Shaping an antibody against glycine cleavage system H protein

The surface covered by this antibody Fv joins three parts of bacterial glycine cleavage system H protein: the N-terminal loop, a short strand with its adjoining turn, and the C-terminal helix. Structures and outcomes here are computed rather than measured, so every effect on binding is a prediction.

Target: MNKLNFPPDLLYHPEHLWVRRLEDGLALIGVSDFAQDQLGKVVYIDLPQPDDAVEAGREMGAIESAKSVSDLIAPLSGVVVEVNAALDQDPSPLNADPYGQGWIAKIRPSQPEELDALLPVHEYLRRIQ

Starting antibody: VH: DVQLQESGPGLVKPSQSLSLTCSVTGYSITSDYLWNWIRQFPGNKLEWMGYIDYDGSTEYNPSLKNRVSITRDTSKNQFFLKLNSVTAEDTARYYCTRWDRGLDYWGQGTLVTVSA VL: DIVMTQSQKFMSTSVGDRVSITCKASQNVYSNLAWYQQKPGQSPKLLIYSADDRATGVPDRFTGSGSGTDFTLTINNMKSEDLADYFCQQWSGIPWTFGAGTKLELK

Structure prediction before any mutation:
């Protein structure tokens, strides 16, 4: 199963997260299709909590699969304003629909210039080759 | 119902600039997606020229760098192509398009001829 | 640049046939591939995105397959309205690039 998509309208972090900027200045985040493929079947995600402060490049949670446990790395500094609580009950959208129903958190960026350091798709794909 | 429509001069002289407008109805160009210019040469070859995204960031075909710019007027829901220093090799049908998982909406295209 | 090669410039076919149009990328593009149909005098129309997902309103006789470097657009039960040029396109690298097209003609 090697169907991997990488939408060109997202920004990407080297730790394999995607970021979508929303109209209200929030940032929606999740794991890239590369990340979910490398993890394998996800069995549990340790979500952040609303109002948590997160720092770019530091863990904000964890993802457990049948193969391993990986840190969920924050792609931006800010405050978590919402989480996808449905993933507590069923994390399978992280594998099946990572860019849609597999979204993880909404962050209010505290350092908006960090968005400029995120990668367009062609730079991200160059790094994962 | 989303619609894109190209407009601009159909004849441009060599060494001058080509300027085109894409007028978008049915969707705001600031809401989402990538807003592209594509051209099709005689013989049907398609070339991606670049896009402006919903937040105003641009990406260009490197073969056209230094000649191409894409800008927008969000109050009119329009985006623009400017191609400088044109030659006869820039004669093509120019399309504006939207990217949503693919180039899902295209204008009808406008023929631009570069001739003395 | 990532070169997209459609080795069949022309294909002769008949109504009712199963037709397969190929596209090969010069390097891995993952599943970042779309197919477009262009009829004479018209703009291109999106058929398939993400290698195998049908765009809205596209009949199910159009099927995309492949990943990585080798991709196929298949038309089952070809109809006269399917006579057109077909182009593949990748977005894994800058610039985005198209194949040169395959023209589907009646025998």
């Amino acid at each position: 199963m090697n169907k991997l998509n990488f939408p060109p309208d997202l920004l990407y972090h080297p730790e394999h997260l995607w970021v979508r900027r929303l109209e209200d200045g929030l940032a929606l985040i999740g794991v890239s299709d590369f990340a979910q493929d490398q993890l394998g079947k996800v069995v549990y995600i340790d979500l952040p909590q609303p109002d948590d402060a997160v720092e770019a490049g530091r863990e904000m949670g964890a993802i457990e699969s049948a193969k391993s446990v990986s840190d969920l790395i924050a792609p931006l500094s800010g405050v978590v304003v919402e989480v996808n609580a449905a993933l507590d009950q069923d994390p399978s959208p992280l594998n099946a629909d990572p860019y849609g129903q597999g979204w993880i958190a909404k962050i209010r960026p505290s350092q908006p210039e960090e968005l400029d350091a995120l990668l367009p798709v062609h730079e991200y794909l160059r790094r994962i080759q | 119902d989303v619609q894109l429509q190209e407009s601009g001069p159909g004849l441009v002289k060599p060494s001058q600039s080509l300027s085109l407008t894409c007028s978008v109805t049915g969707y705001s160009i600031t809401s989402d997606y990538l807003w592209n210019w594509i051209r099709q040469f005689p013989g049907n070859k398609l070339e991606w020229m670049g896009y402006i995204d919903y937040d105003g960031s641009t990406e260009y075909n490197p073969s056209l760098k230094n000649r191409v710019s894409i800008t927008r007027d969000t109050s009119k829901n329009q985006f623009f192509l400017k191609l400088n220093s044109v030659t006869a090799e820039d004669t093509a049908r120019y399309y504006c398009t939207r990217w949503d998982r693919g180039l899902d909406y295209w204008g009808q295209g406008t023929l631009v001829t570069v001739s003395a | 640049d990532i070169v997209m090669t459609q080795s069949q410039k022309f294909m002769s076919t008949s109504v009712g046939d199963r037709v397969s149009i190929t596209c090969k990328a010069s390097q891995n593009v993952y599943s970042n591939l779309a197919w477009y149909q262009q009829k004479p005098g018209q703009s291109p129309k999106l058929l398939i995105y993400s290698a195998d997902d049908r765009a809205t309103g596209v009949p199910d006789r159009f099927t995309g397959s492949g990943s990585g470097t080798d991709f196929t657009l298949t038309i089952n039960n070809m109809k006269s309205e399917d006579l057109a040029d077909y182009f593949c396109q990748q977005w894994s690298g800058i610039p985005w690039t198209f194949g040169a097209g395959t023209k589907l003609e009646l025998k």

Numbering runs sequentially along each chain. The light chain lies along target Lys3 to Pro8 and reaches the helix, while the heavy chain meets target Pro8, Asp9, Arg21 and Glu23. Each mutant is compared with the reference, the best design up to that point.

With light-chain Asn32→Ala, predicted affinity decreases sharply. In CDR-L1, the asparagine rests against target Phe6 and hydrogen-bonds to its backbone. A methyl group cannot make that bond, which may explain why the mutant has no reliable modeled placement. Asparagine stays.

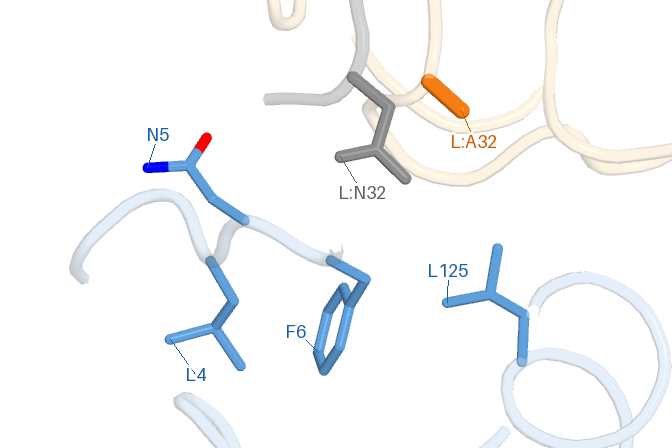
Light-chain Asn32→Ala near target Phe6, with the old side chain gray, the new one orange and target residues blue. Throughout, dashed lines are the polar contacts of just the one model drawn; the text counts only contacts that most of the models share.

Heavy-chain Asp32→Gly is predicted to boost binding and enters the reference. The CDR-H1 aspartate sits close to target Asp9, whereas glycine makes no lasting contact. The likely benefit is relief of repulsion between negative charges, which requires no new bond.

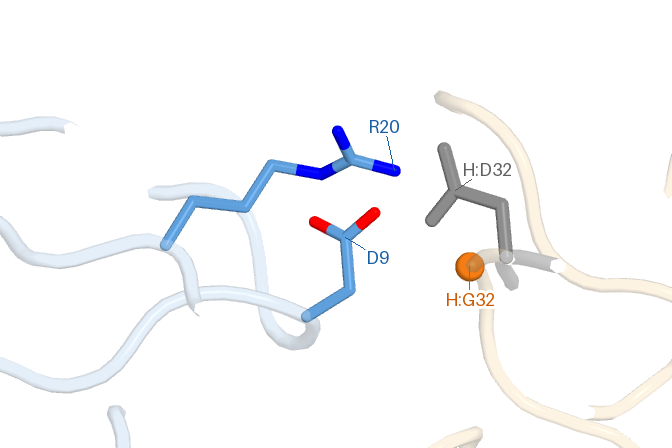
Heavy-chain Asp32→Gly beside target Asp9 and Arg20.

Light-chain Asn32→Thr is far inferior by the score and is discarded. The model no longer settles on a binding position. Threonine can form hydrogen bonds, but its shorter, branched side chain probably cannot reproduce asparagine's fit to target Phe6.

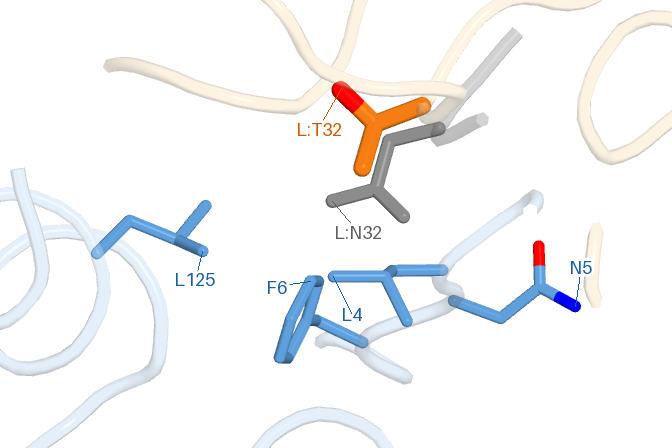
Light-chain Asn32→Thr with target Leu4, Asn5, Phe6 and Leu125.

Light-chain Trp96→Phe is expected to hurt greatly, so tryptophan remains. This CDR-L3 residue lies against target Pro8, and the mutant's placement is uncertain. Proline rings pack well on aromatic faces, and the smaller phenyl ring may cover this one too poorly.

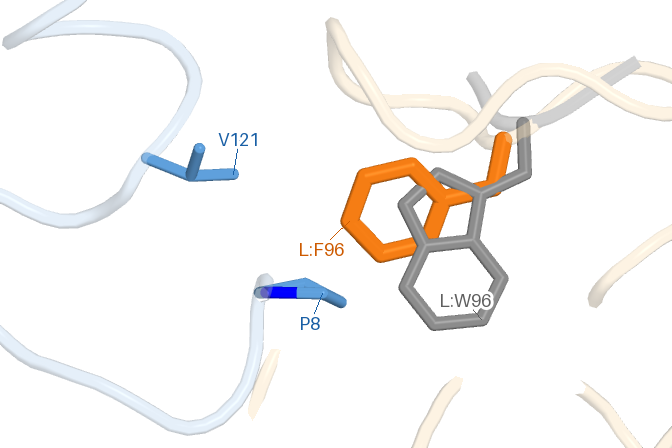
Light-chain Trp96→Phe near target Pro8 and Val121.

Pairing light-chain Ser31→Phe and Ile94→Tyr gives much lower predicted affinity, and neither is kept. In the reference, the serine's backbone bonds to that of target Leu4, and the isoleucine touches target His122. The mutant cannot be placed confidently. Either larger ring might crowd the interface, but their effects cannot be separated.

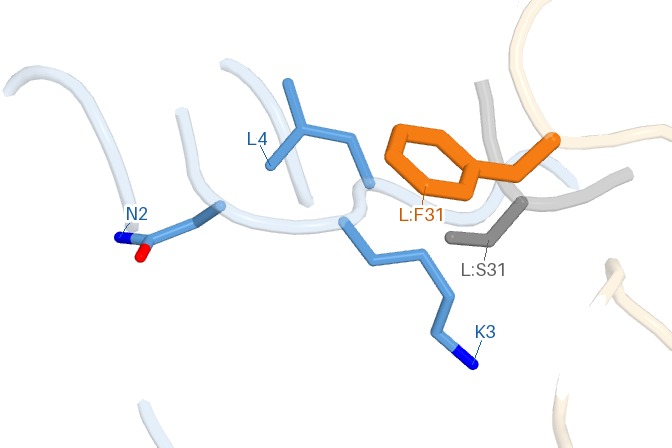
Light-chain Ser31→Phe alongside target Asn2, Lys3 and Leu4.

Light-chain Asn32→Trp is predicted to diminish binding severely and is rejected. Again no dependable complex emerges. A bulky indole seems no better than alanine or threonine at replacing the amide that bonds to the backbone of target Phe6.

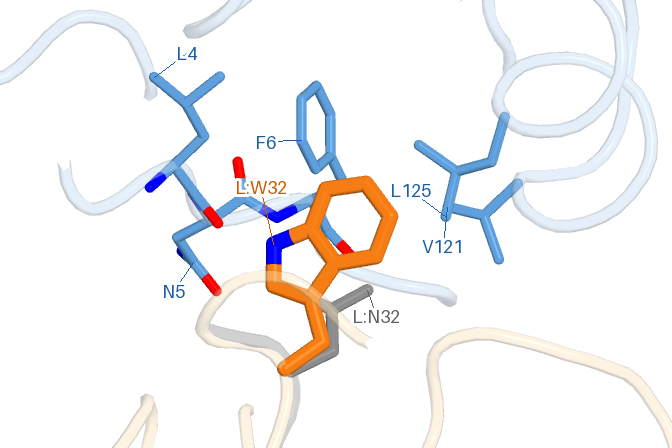
Light-chain Asn32→Trp, overlaid on the reference pose, near target Phe6, Val121 and Leu125.

With heavy-chain Asp55→Tyr, predicted affinity increases, and the mutant becomes the reference. The CDR-H2 aspartate touches target Arg21 and forms a salt bridge with it. Tyrosine gives up the charge pairing but still lies against the arginine, and adds a hydrogen bond to the backbone of target Leu22. Its broad ring and longer reach apparently outweigh the lost bridge.

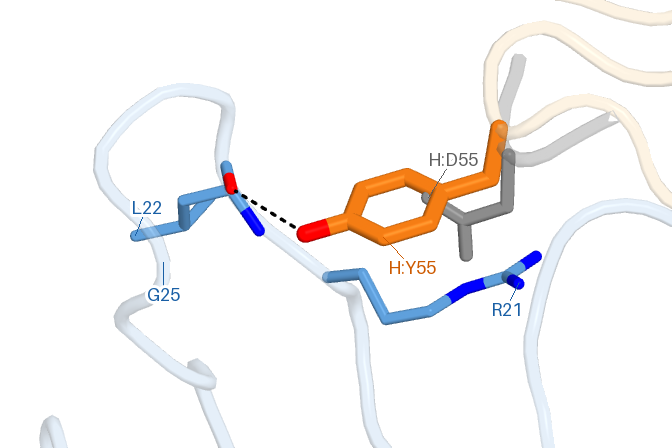
Heavy-chain Asp55→Tyr with target Arg21, Leu22 and Gly25.

A mutant combining heavy-chain Leu34→Met with light-chain Tyr30→Phe and Asn32→Ser is inferior by the score and is dropped. Methionine preserves the contacts with target Pro8 and Asp9. Phenylalanine keeps target Phe6 and Leu125 but trades Leu4 for Ile128 and Gln129, while serine loses the bond to target Phe6. Elsewhere, heavy-chain Ser57 gains a bond to target Arg21, but the bonds to the target backbone at Leu4 and Leu22 disappear. These losses plausibly dominate, although no single substitution can be blamed.

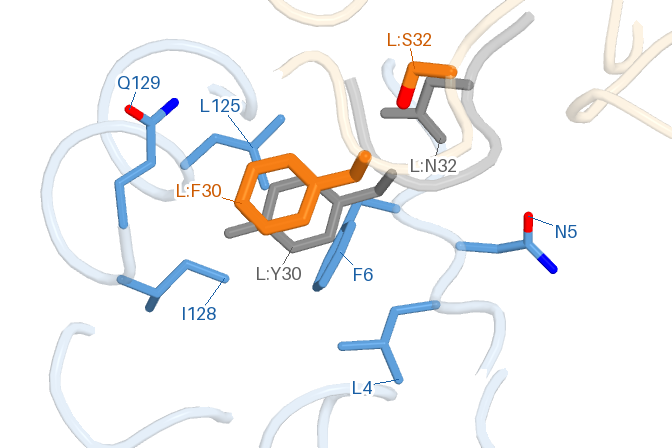
Light-chain Tyr30→Phe and Asn32→Ser among target Leu4, Phe6, Leu125, Ile128 and Gln129.

Together, heavy-chain Asp100→Ser and Arg101→Asn are expected to help, and both are carried forward. They replace charged CDR-H3 side chains with neutral polar ones. Neither position steadily touches the target before or after, so the contacts do not explain the gain.

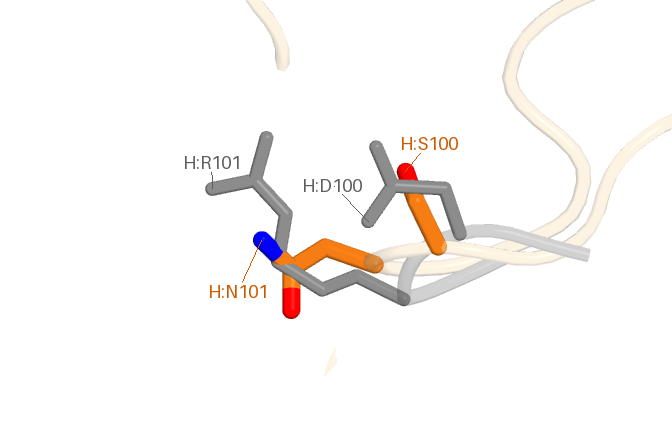
Heavy-chain Asp100→Ser and Arg101→Asn, with no target residue near enough to draw.

Heavy-chain Tyr33→Phe with light-chain Ser31→Gly and Ser92→Arg makes predicted affinity much lower, leaving the reference in place. Phenylalanine, like tyrosine, only grazes target Asp9, and glycine retains the backbone bond to target Leu4. Where serine merely brushes the helix, arginine presses against target Leu125 and bonds to its backbone. However, target Phe6 loses its packing with light-chain Asn32 and its hydrogen bond with light-chain Trp91. The added helix contact may be poor compensation for a disturbed loop.

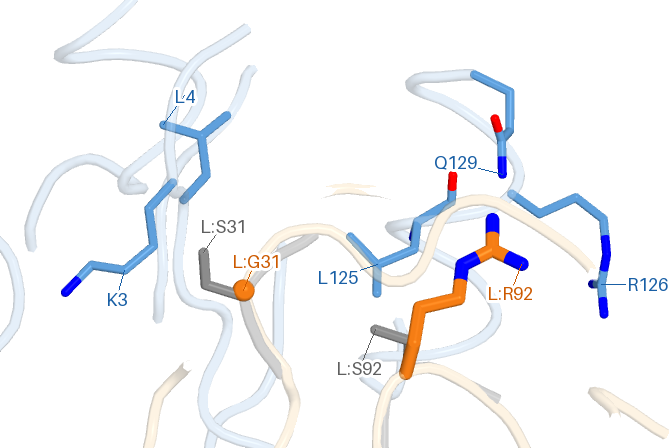
Light-chain Ser31→Gly and Ser92→Arg with target Lys3, Leu4, Leu125 and Gln129.

Heavy-chain Ser57→Tyr plus light-chain Trp91→Ser and Ser92→Glu is predicted to diminish binding greatly, and none is retained. The modeled arrangement becomes unreliable. Both original serines make only marginal contact, whereas the tryptophan covers target Pro8 and bonds to the backbone of Phe6. Its removal is a likely cause, though it is not tested alone.

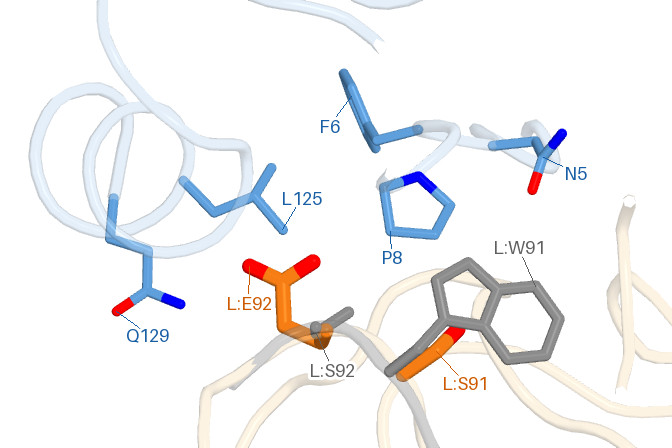
Light-chain Trp91→Ser and Ser92→Glu, overlaid on the reference pose, near target Phe6, Pro8 and Leu125.

Light-chain Ser92→Ala leaves predicted affinity essentially unchanged, and the reference keeps serine. Both side chains just skim target His122 and Leu125, suggesting that the hydroxyl contributes little.

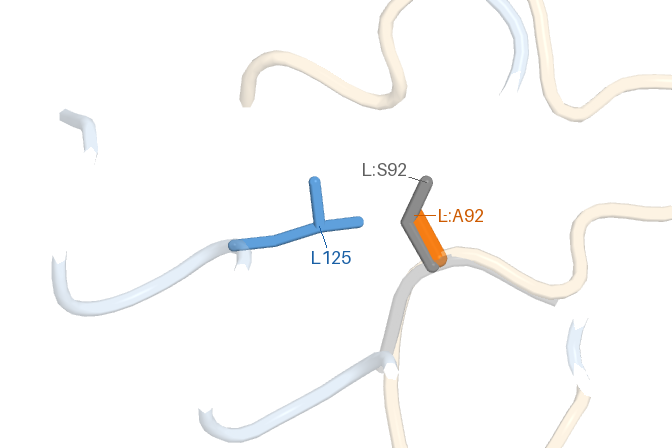
Light-chain Ser92→Ala beside target Leu125.

For heavy-chain Tyr54→Val, predicted affinity decreases steeply, so tyrosine stays. This CDR-H2 residue lies along target Arg21 and bonds to its backbone, while valine makes no persistent contact. Heavy-chain Asp53 also loses its salt bridge to that arginine, and heavy-chain Tyr55 its bond to target Leu22. The ring therefore seems to support its neighbors' contacts as well as its own.

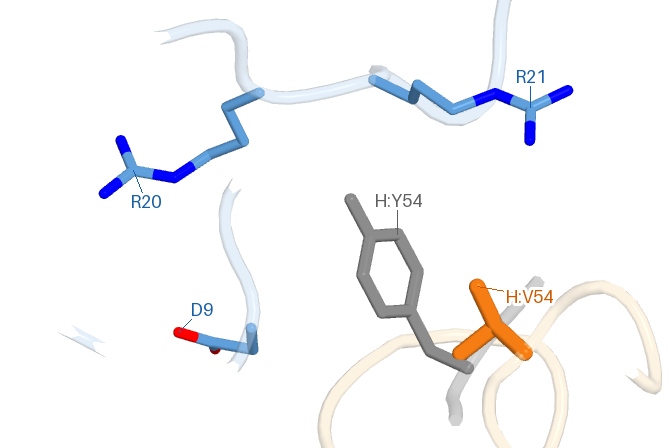
Heavy-chain Tyr54→Val with target Asp9, Arg20 and Arg21.

Light-chain Ser92→Gly is expected to hurt and is not adopted. The faint contact with target His122 and Leu125 persists, but light-chain Trp91 loses its bond to target Phe6. Glycine's flexibility may loosen the loop that positions this tryptophan.

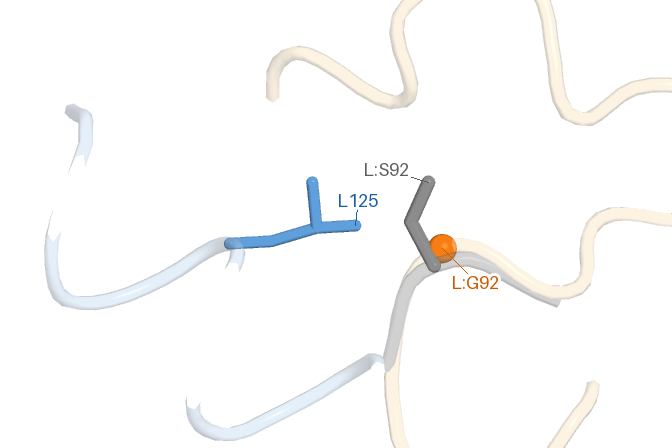
Light-chain Ser92→Gly beside target Leu125.

The light-chain Ser92→Asn mutant is markedly inferior by the score, and the reference stands. Asparagine also only skims the helix. Heavy-chain Thr30 and Ser57 gain bonds to target Glu23 and Arg21, respectively, but heavy-chain Tyr55 loses its bond to target Leu22, and light-chain Asn32 loses both bonding and packing with target Phe6. The larger side chain may shift the antibody away from its more valuable contacts.

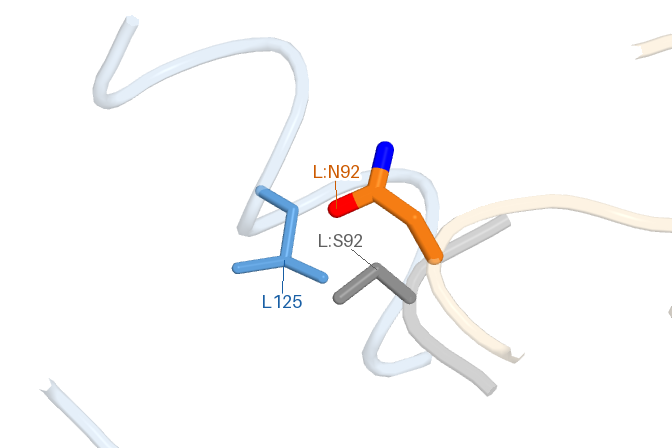
Light-chain Ser92→Asn beside target Leu125.

Combining heavy-chain Tyr33→Gly with light-chain Ser31→Ala and Ser92→Ala gives higher predicted affinity, and all three join the reference. Glycine gives up a glancing contact with target Asp9. Light-chain Ala31 keeps the backbone bond to target Leu4 and now rests against Lys3, while light-chain Ala92 still brushes the helix. Since Ser92→Ala alone is neutral, the gain probably involves one or both of the other substitutions.

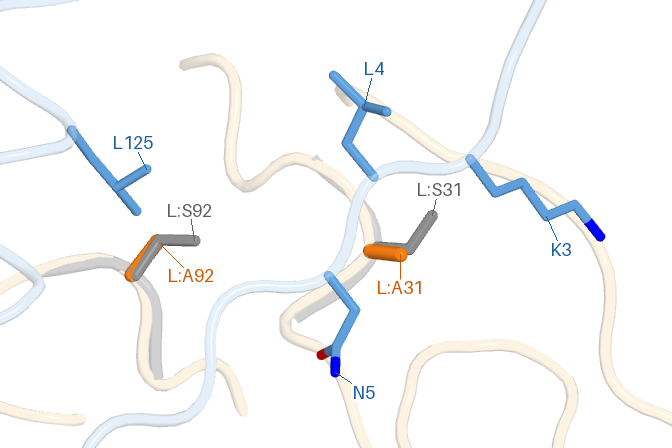
Light-chain Ser31→Ala and Ser92→Ala with target Lys3, Leu4, Asn5 and Leu125.

This mutant is the best overall, far superior to the start by the score, with a confidently modeled interface. It carries heavy-chain Asp32→Gly, Tyr33→Gly, Asp55→Tyr, Asp100→Ser and Arg101→Asn, together with light-chain Ser31→Ala and Ser92→Ala.

Final antibody: VH: DVQLQESGPGLVKPSQSLSLTCSVTGYSITSGGLWNWIRQFPGNKLEWMGYIDYYGSTEYNPSLKNRVSITRDTSKNQFFLKLNSVTAEDTARYYCTRWSNGLDYWGQGTLVTVSA VL: DIVMTQSQKFMSTSVGDRVSITCKASQNVYANLAWYQQKPGQSPKLLIYSADDRATGVPDRFTGSGSGTDFTLTINNMKSEDLADYFCQQWAGIPWTFGAGTKLELK

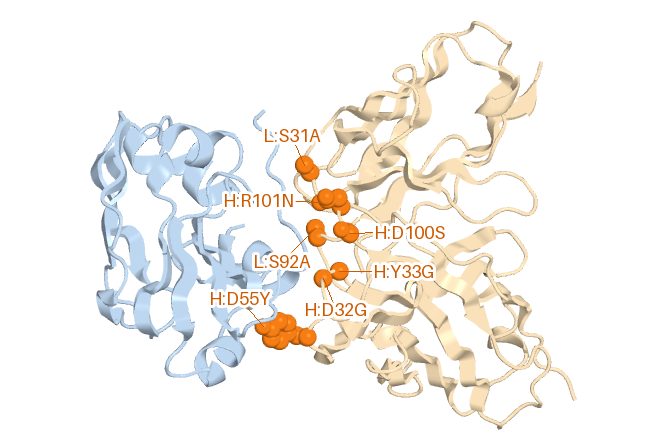
The whole final complex, with the target pale blue, the antibody pale orange and side chains that differ from the start as orange spheres.

The predictions favor a binder that hydrogen-bonds to the backbone of the target's N-terminal loop and surrounds its Pro8 with large aromatic rings. Light-chain Asn32 and Trp91 bond to target Phe6, while light-chain Trp91 and Trp96 and heavy-chain Leu34 and Trp99 enclose the proline. On the target strand, they favor tyrosines at heavy-chain 54 and 55, which lie against Arg21 and bond to the backbone, with heavy-chain Asp53 supplying the opposite charge. Light-chain Asp52 similarly pairs with target Lys3, and light-chain Tyr30 and Ile94 cover the helix.

Small side chains, alanine or serine, are preferred at light-chain 31 and 92. The models argue against an acidic residue at heavy-chain 32 near target Asp9, replacing light-chain Asn32, shrinking light-chain Trp96 or heavy-chain Tyr54, and putting glycine or anything larger than serine among those tried at light-chain 92. Above all, they disfavor gaining peripheral contacts at the expense of the bonds to the backbone of target Phe6.